User: The target is a metazoan NTF2-related export protein.

Target sequence: MAANVLEEGISKKELQPEASPPDIKAMAEQFLATFYQAFDSDRTTLGQLFRPESKLTFEGETYTGPEKILLKYISLPFKQVVHEISTYDSHLTIDGTLLIVVVGRLKTDDNPPLSFTETFNLKQFGDGLFVMNDIFRLSLHNS

Starting minibinder: NSDDEEDEERFERLLEKFAYYAEIFEKHKDELSEEEAKNFEEFLDDLFERVKKLLEKIKRRRSQ

Computed backbone of the complex, before any changes:
């Protein structure tokens, strides 16, 4: 091991309770609950979660900034929607952002549920957590 | 805290929301597919119907 980065702080002094690493899982759960509740109840409220440089790629098409992203969300072909999370994974990227991948089911209007994947890359600015990247894909068998 | 003041505040917010998204649609409609434009127009129609219903509620209460 060239850098020994895992052991330098622990063996030399007592652990401090207040210096715990971020709870990545709890942050991801809270974000996902907030995002999908807002999306499913009134997706027009989502604009404040995006920054001017934020990007949404939806089924291969990319939209930049809150205005264009909301335009896409409002243009989706349904009035009622429910996101059901089957599972998710999260970790901190090398650049310190929170990466979350979601696998779930999308229920729209009277349509049969569809499987989807959605990936978020979140960055903290002040006290707020913002979506810098959002990638959405329907999981289709015959694509 | 009167019902009239709450309804009028809701009306103003809803009307502003409609105006904002109507402007967004006009600005970007050429970037939308025909299906997307139709879906956005249905969103605007629904929002406008909510504005109309709230206005009718306010007018009905004022005439009592």
């Amino acid at each position: 091991m060239a850098a020994n980065v895992l052991e330098e702080g622990i063996s030399k002094k007592e652990l401090q309770p207040e210096a715990s690493p971020p709870d990545i899982k709890a942050m991801a759960e809270q974000f996902l609950a907030t995002f999908y509740q807002a999306f499913d109840s009134d997706r027009t409220t989502l604009g404040q979660l995006f920054r001017p440089e934020s990007k949404l790629t939806f089924e291969g098409e990319t939209y930049t900034g809150p205005e264009k992203i909301l335009l896409k969300y409002i243009s989706l072909p349904f009035k009622q929607v429910v996101h059901e999370i089957s599972t998710y994974d999260s970790h901190l990227t090398i650049d310190g952002t929170l990466l979350i991948v979601v696998v779930g089911r999308l229920k729209t209007d009277d349509n049969p549920p569809l499987s989807f994947t959605e990936t978020f890359n979140l960055k903290q600015f002040g006290d707020g957590l913002f979506v810098m990247n959002d990638i959405f894909r329907l999981s289709l068998h015959n694509s | 805290n009167s019902d009239d003041e709450e309804d009028e505040e809701r009306f103003e917010r809803l009307l502003e929301k409609f105006a904002y998204y109507a402007e967004i649609f006009e600005k970007h409609k050429d970037e939308l597919s025909e299906e997307e434009a139709k879906n956005f127009e249905e969103f605007l129609d629904d929002l406008f119907e909510r504005v109309k219903k709230l206005l009718e509620k306010i007018k009905r209460r004022r005439s009592q």

Advisor: Every structure and binding change described here is a computational prediction, not an observation.

User: The first trial makes Leu32→Met and Glu36→Arg in the binder. Loop residue Leu32 rests on the target's Leu71, while Glu36 forms a salt bridge with Lys72 and touches Ser75. What happens?

Advisor: Predicted affinity is far lower, and no reliable bound structure emerges. Arginine puts positive charge beside the target's Lys72, a plausible cause, though methionine may contribute. The starting design remains the incumbent, the best so far.

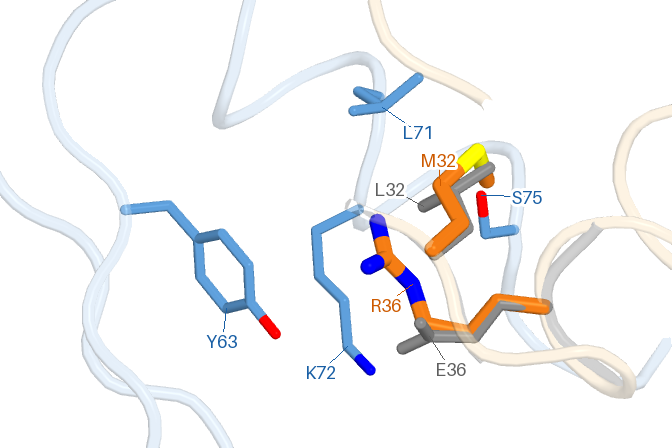
Leu32→Met and Glu36→Arg overlaid on the earlier pose near the target's Leu71, Lys72 and Ser75, with old side chains gray, new ones orange and target residues blue. In every panel, a dashed line is a polar contact in that particular model; the text follows the consensus of the predictions, so the two can differ.

User: What about Glu35→Gly with Glu36→Pro? Glu35 only grazes the target's Pro77, and Glu36 pairs with Lys72.

Advisor: The pair is computed to be unfavorable, with an uncertain binding position. Proline cannot make the salt bridge, and both replacements tend to destabilize helices, so the binder's second helix may suffer.

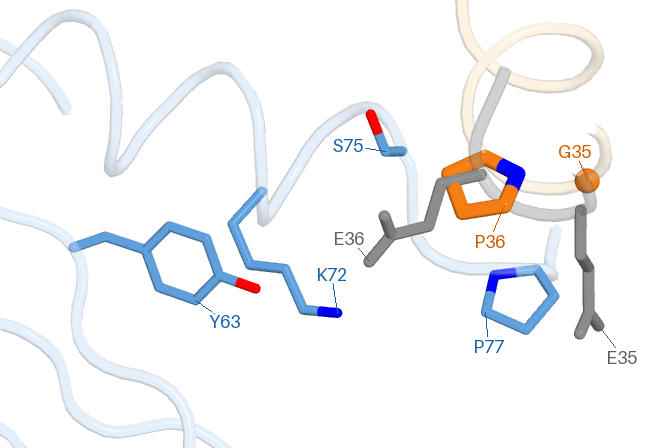
Glu35→Gly and Glu36→Pro near the target's Lys72, Ser75 and Pro77.

User: Next come His28→Tyr and Phe40→Val. His28 hydrogen-bonds to the target's Glu67 and contacts Lys68 and Leu71; Phe40 lies against Leu71 and Ile74.

Advisor: Predicted affinity is higher, and this becomes the incumbent. Tyr28 keeps histidine's contacts and also packs against Glu67, while Val40 retains Leu71 and Ile74 and adds Ser75. A larger ring and a more compact hydrophobic residue may fit this target helix better, but their contributions cannot be separated.

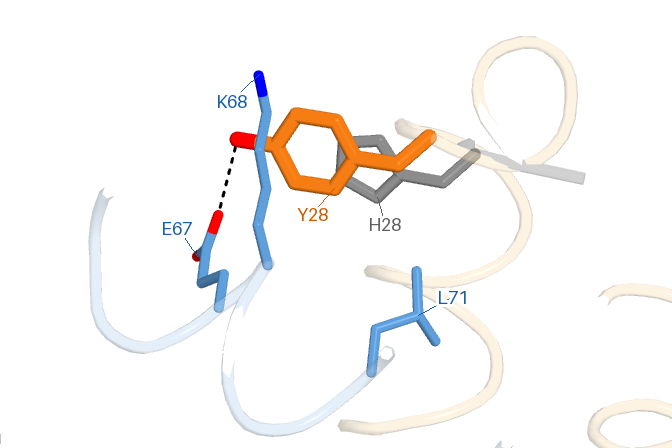
His28→Tyr beside the target's Glu67, Lys68 and Leu71.

User: On that incumbent, how do Lys17→Arg and Asn39→Tyr fare? Lys17 forms a salt bridge with the target's Asp42 and a hydrogen bond with Thr44. Asn39 hydrogen-bonds to the Ser75 backbone and touches Pro77.

Advisor: They are computed to be unfavorable. Arg17 keeps the salt bridge and Tyr39 still contacts Ser75 and Pro77, but both hydrogen bonds disappear, which may explain the decline. The binder's Tyr21 also loses contact with Ile74.

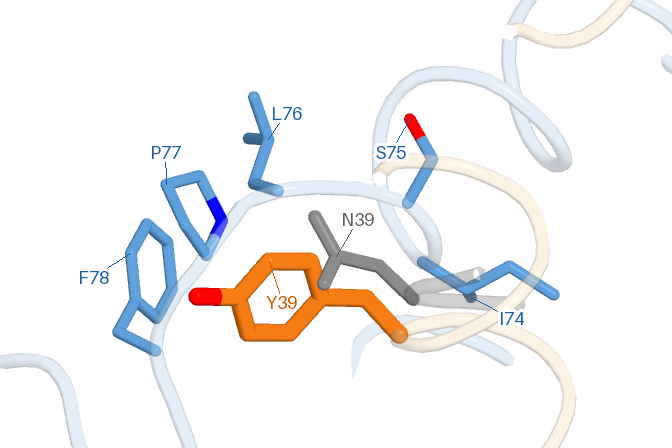
Asn39→Tyr beside the target's Ile74, Ser75 and Pro77.

User: Suppose Asn39→Tyr comes with Phe43→Met instead. Asn39 has that backbone bond, and the binder's Phe43 sits against the target's Thr44 and Ile74.

Advisor: Predicted affinity is much lower. Met43 keeps the same partners, but Tyr39 loses Ser75 altogether and touches only Pro77. The missing backbone bond is again a suspect, and flexible methionine may fill the space less well than a ring.

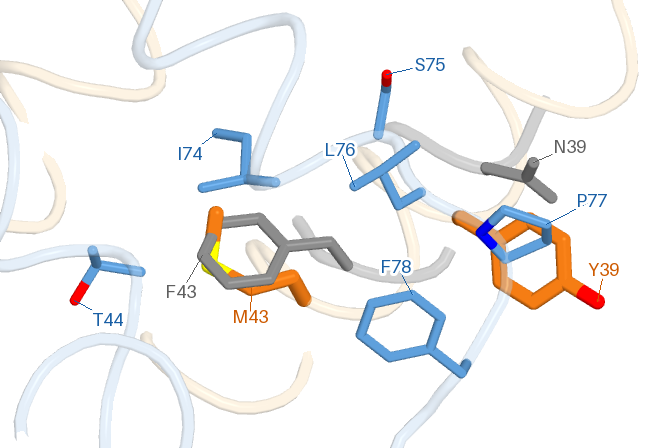
Asn39→Tyr and Phe43→Met near the target's Thr44, Ile74, Ser75 and Pro77.

User: And Lys17→Met with Asn39→Gln? These replace the binder residues that bond to the target's Asp42, Thr44 and Ser75.

Advisor: This combination is computed to be unfavorable. Met17 merely brushes Thr44, without either polar interaction. Gln39 stays against Ser75 and Pro77 but misses the backbone bond, suggesting that an amide needs the right reach to make it.

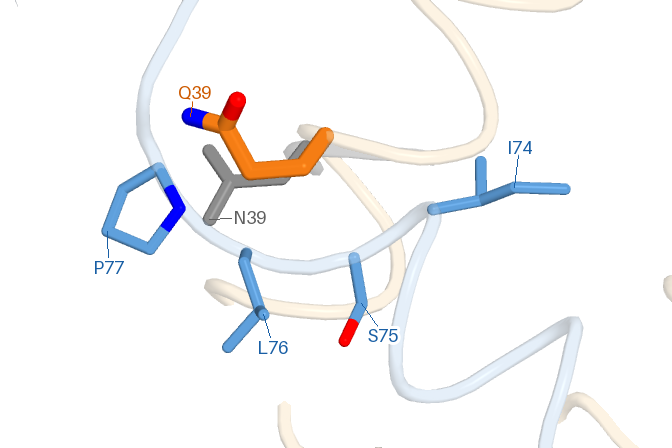
Asn39→Gln beside the target's Ser75, Leu76 and Pro77.

User: The next trial makes Tyr20→Val, Ile24→Leu and Asp46→Phe. Tyr20 lightly touches the target's Glu67 and Leu70, Ile24 contacts Glu67, and Asp46 has no consistent partner.

Advisor: Predicted affinity is far lower, and the model cannot place the binder with confidence. Valine removes an aromatic ring and is less suited to helices, which could matter, but the old contacts do not explain so large a drop.

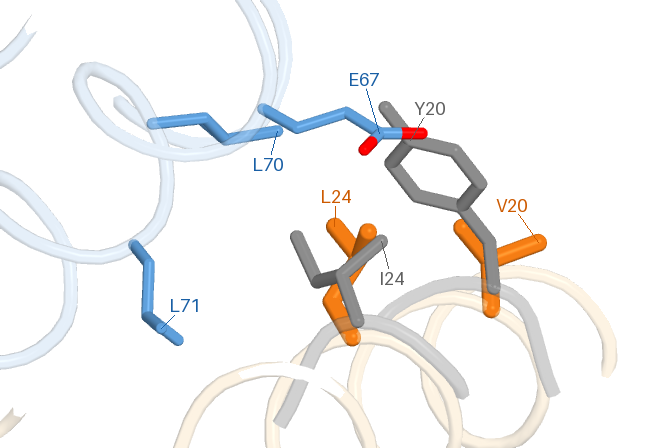
Tyr20→Val and Ile24→Leu near the target's Glu67, Leu70 and Leu71.

User: What follows from Glu31→Gln, Leu32→Glu and Phe43→Gly? Glu31 forms a salt bridge with the target's Lys68, Leu32 covers Leu71, and Phe43 meets Thr44 and Ile74.

Advisor: Together they are computed to be strongly unfavorable, with no dependable complex. They neutralize a salt-bridge partner, put charge beside a leucine and remove a hydrophobic side chain. Any of these could be responsible.

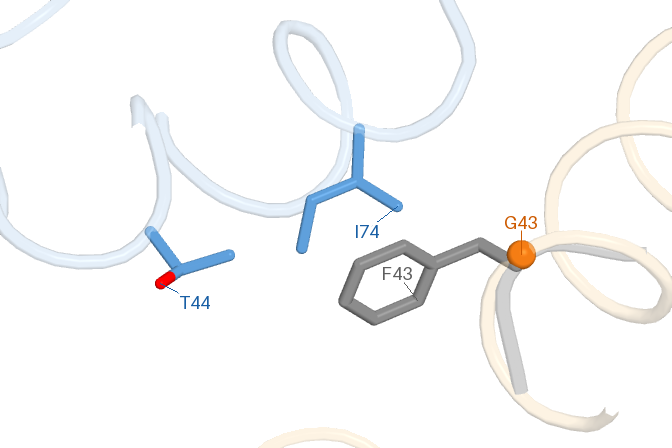
Phe43→Gly overlaid on the earlier pose beside the target's Thr44 and Ile74.

User: Consider Asn39→Arg, Val40→Ala and Phe43→Tyr. Asn39 bonds to the target's Ser75, Val40 touches Leu71, Ile74 and Ser75, and Phe43 contacts Thr44 and Ile74.

Advisor: Predicted affinity is about the same, so the incumbent stays. Arg39 preserves the backbone hydrogen bond, which tyrosine and glutamine lack. Ala40 and Tyr43 each keep only Ile74, and the binder's Tyr28 loses Leu71. The retained bond may help the design tolerate this thinner packing.

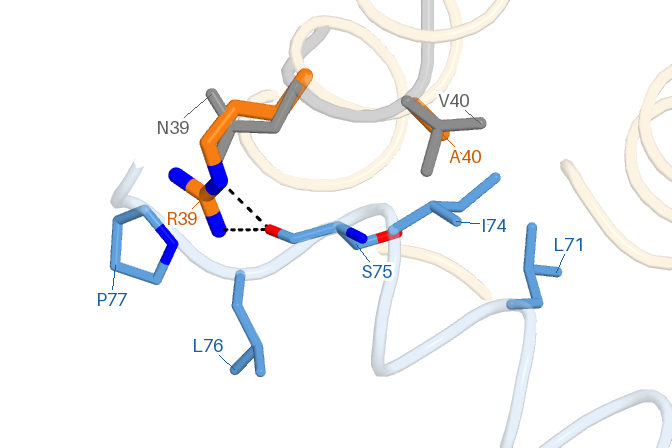
Asn39→Arg and Val40→Ala near the target's Leu71, Ile74, Ser75 and Pro77.

User: How about Tyr20→Trp and Tyr21→Arg? Tyr20 skims the target's Glu67 and Leu70. Tyr21 hydrogen-bonds to the Thr44 backbone and packs against Thr44, Leu70 and Ile74.

Advisor: They are computed to be very unfavorable. Trp20 packs against Leu70, Arg21 gains a further hydrogen bond to Thr44, and the binder's Asp46 pairs with Lys79. However, Arg21 loses Leu70 and Lys17 loses its Thr44 bond. Charge beside hydrophobic Ile74, or tryptophan's bulk, may outweigh the gains.

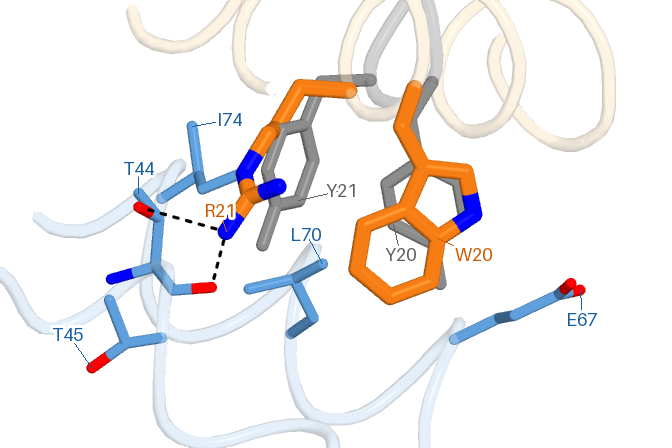
Tyr20→Trp and Tyr21→Arg near the target's Thr44, Leu70 and Ile74.

User: Now take Tyr21→Ser with Ile24→Leu. Tyr21 has those contacts with the target's Thr44, Leu70 and Ile74, and Ile24 touches Glu67.

Advisor: Predicted affinity is higher, making this the incumbent. Ser21 only grazes Thr44 and Ile74, but Leu24 adds Leu70, and the binder's Tyr20 settles against it too. Lys17 loses its Thr44 bond while packing against Asp42. Removing the ring may let neighbors fit around Leu70. Leu24 also appears in the earlier trial with Val20 and Phe46, so context evidently matters.

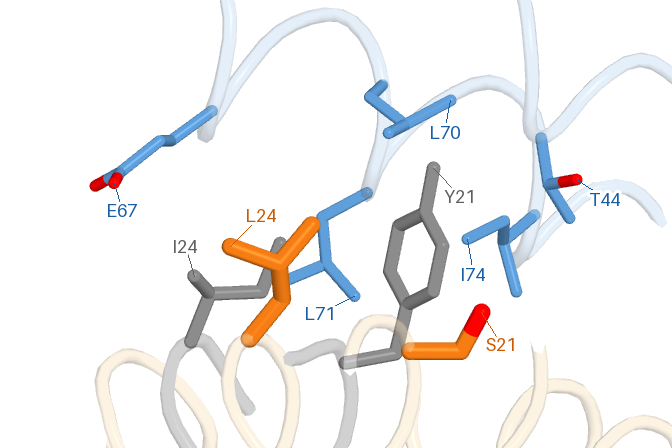
Tyr21→Ser and Ile24→Leu near the target's Thr44, Glu67, Leu70 and Ile74.

User: From there, what do Phe25→Trp and Val40→Ala do? Phe25 hardly reaches the target's Leu71, while Val40 contacts Leu71, Ile74 and Ser75.

Advisor: The mutations are computed to be unfavorable. Trp25 now meets Leu71 as Ala40 loses it, and the binder's Asn39 gains Leu76. Since alanine is tolerated in an earlier combination, tryptophan's bulk may be part of the cost.

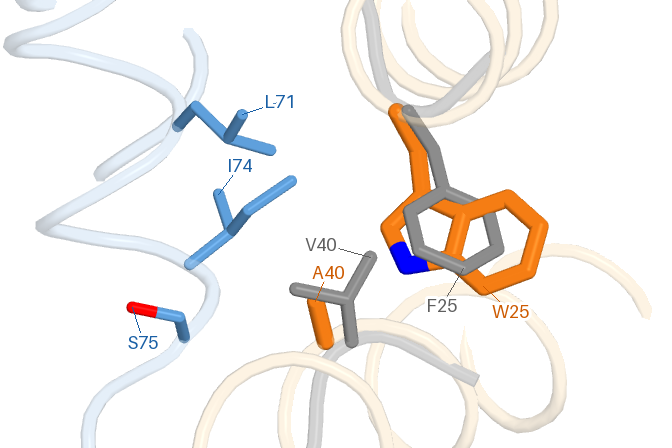
Phe25→Trp and Val40→Ala near the target's Leu71, Ile74 and Ser75.

User: And Phe25→Asp with Glu36→Ile? Phe25 is at the edge of the target's Leu71, and Glu36 contacts Lys72 and Ser75.

Advisor: Predicted affinity is sharply lower, with no trustworthy binding arrangement. Isoleucine, like arginine and proline, cannot pair with Lys72. Aspartate may also disturb hydrophobic packing within the binder.

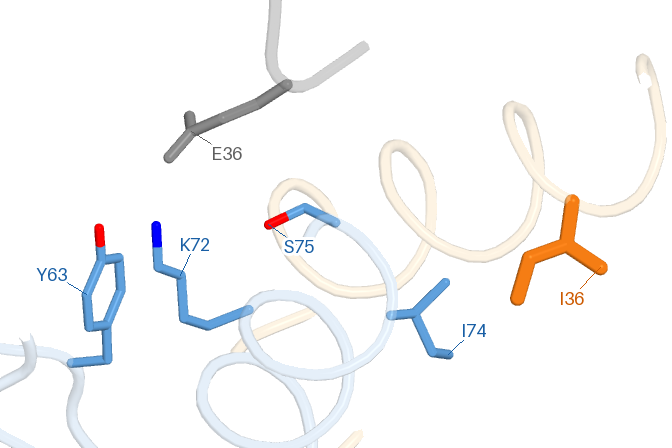
Glu36→Ile overlaid on the earlier pose near the target's Lys72 and Ser75.

User: Next are Lys17→Ser, Phe43→Leu and Asp46→Phe. In the incumbent, Lys17 forms a salt bridge with the target's Asp42, Phe43 contacts Thr44 and Ile74, and Asp46 now pairs with Lys79.

Advisor: The set is computed to be favorable and becomes the incumbent. Ser17 hydrogen-bonds to Asp42 and Thr44, Leu43 packs against Ile74 and Lys79, and Phe46 lies on Lys79 and Gln80. Elsewhere, the binder's Leu24 gains Ile74 and Asn39 gains Leu76, while Val40 loses Leu71. Short hydrogen bonds and packing along lysine's hydrocarbon stem plausibly outweigh the lost salt bridges, though no mutation earns the credit alone.

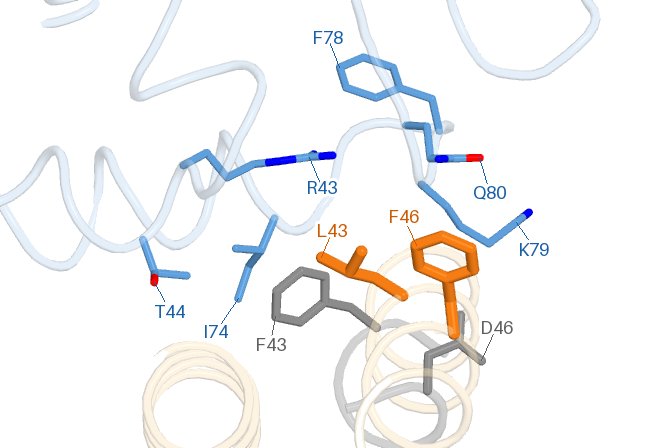
Phe43→Leu and Asp46→Phe near the target's Thr44, Ile74, Lys79 and Gln80.

User: What about Leu24→Phe and Leu32→Gln on that design? Leu24 nestles against the target's Glu67, Leu70 and Ile74, and Leu32 against Leu71.

Advisor: Predicted affinity is far lower, and the binder's placement is unresolved. Phenylalanine may crowd a space that leucine fits, while polar glutamine is probably a poorer partner for Leu71.

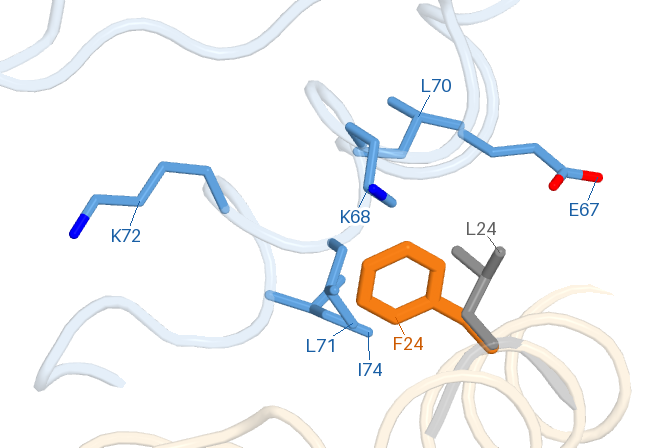
Leu24→Phe overlaid on the earlier pose near the target's Glu67, Leu70 and Ile74.

User: How do Ser21→Pro, Val40→Tyr and Arg50→Glu fare? Ser21 brushes the target's Thr44 and Ile74, Val40 contacts Ile74 and Ser75, and Arg50 has no lasting contact.

Advisor: They are computed to be highly unfavorable. Pro21 touches Thr44, Tyr40 keeps only Ile74, and Glu50 finds no steady partner. The binder's Leu43 gains the target's Arg43, but Ser17 loses its Thr44 bond, Leu24 loses Ile74, and Glu36 loses its Lys72 salt bridge. Such scattered losses suggest that a helix-distorting proline or a bulky tyrosine shifts the interface.

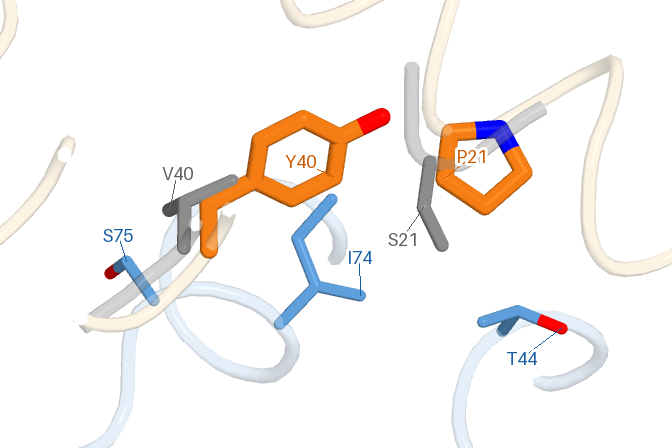
Ser21→Pro and Val40→Tyr near the target's Thr44, Ile74 and Ser75.

User: And Leu32→Val with Leu43→Asp? Leu32 covers the target's Leu71, and Leu43 contacts Ile74 and Lys79.

Advisor: Predicted affinity is much lower, with no convincing bound structure. Although aspartate might pair with Lys79, it puts charge beside hydrophobic Ile74, and the shorter valine may not reach Leu71. The incumbent stays.

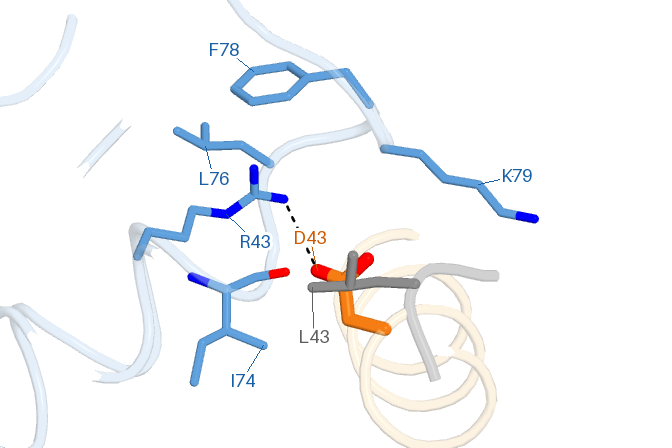
Leu43→Asp near the target's Arg43, Ile74 and Lys79.

User: Which design is best overall, and what does this target want?

Advisor: The best carries Lys17→Ser, Tyr21→Ser, Ile24→Leu, His28→Tyr, Phe40→Val, Phe43→Leu and Asp46→Phe. Its modelled interface is confident, and its predicted affinity is far higher than the starting design's.

Final sequence: NSDDEEDEERFERLLESFAYSAELFEKYKDELSEEEAKNVEELLDFLFERVKKLLEKIKRRRSQ

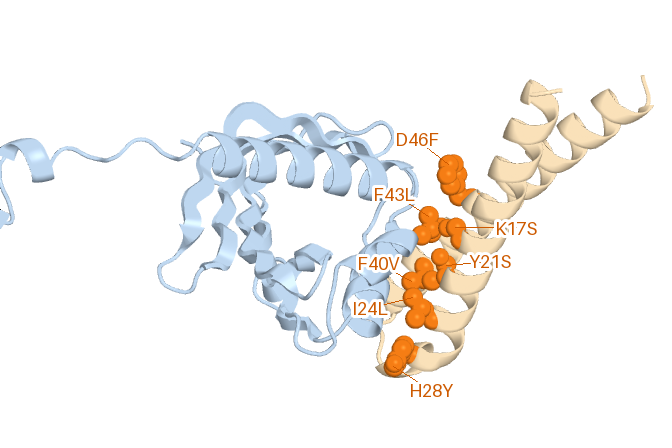
The final complex, with the target pale blue, the binder pale orange and side chains that differ from the start as orange spheres.

The predictions favor medium-sized hydrophobic side chains against the target's Leu70, Leu71 and Ile74, supplied by the binder's Leu24, Leu32, Val40 and Leu43. Rings suit the edges: Tyr20 on Leu70, Tyr28 across Glu67, Lys68 and Leu71, and Phe46 on Lys79 and Gln80. Small polar serine fits at binder positions 17 and 21, the former bonding to Asp42 and Thr44.

They also favor keeping the binder's Lys27, Glu31 and Glu36 opposite the target's Glu67, Lys68 and Lys72, and a donor at position 39, such as asparagine, that reaches the Ser75 backbone.

They disfavor replacing Leu32 or Glu36, putting proline in the helices, adding large rings at binder positions 24 or 40, and placing charge at 21 or 43 beside Ile74. Because every trial combines mutations, these preferences for individual positions remain inferences.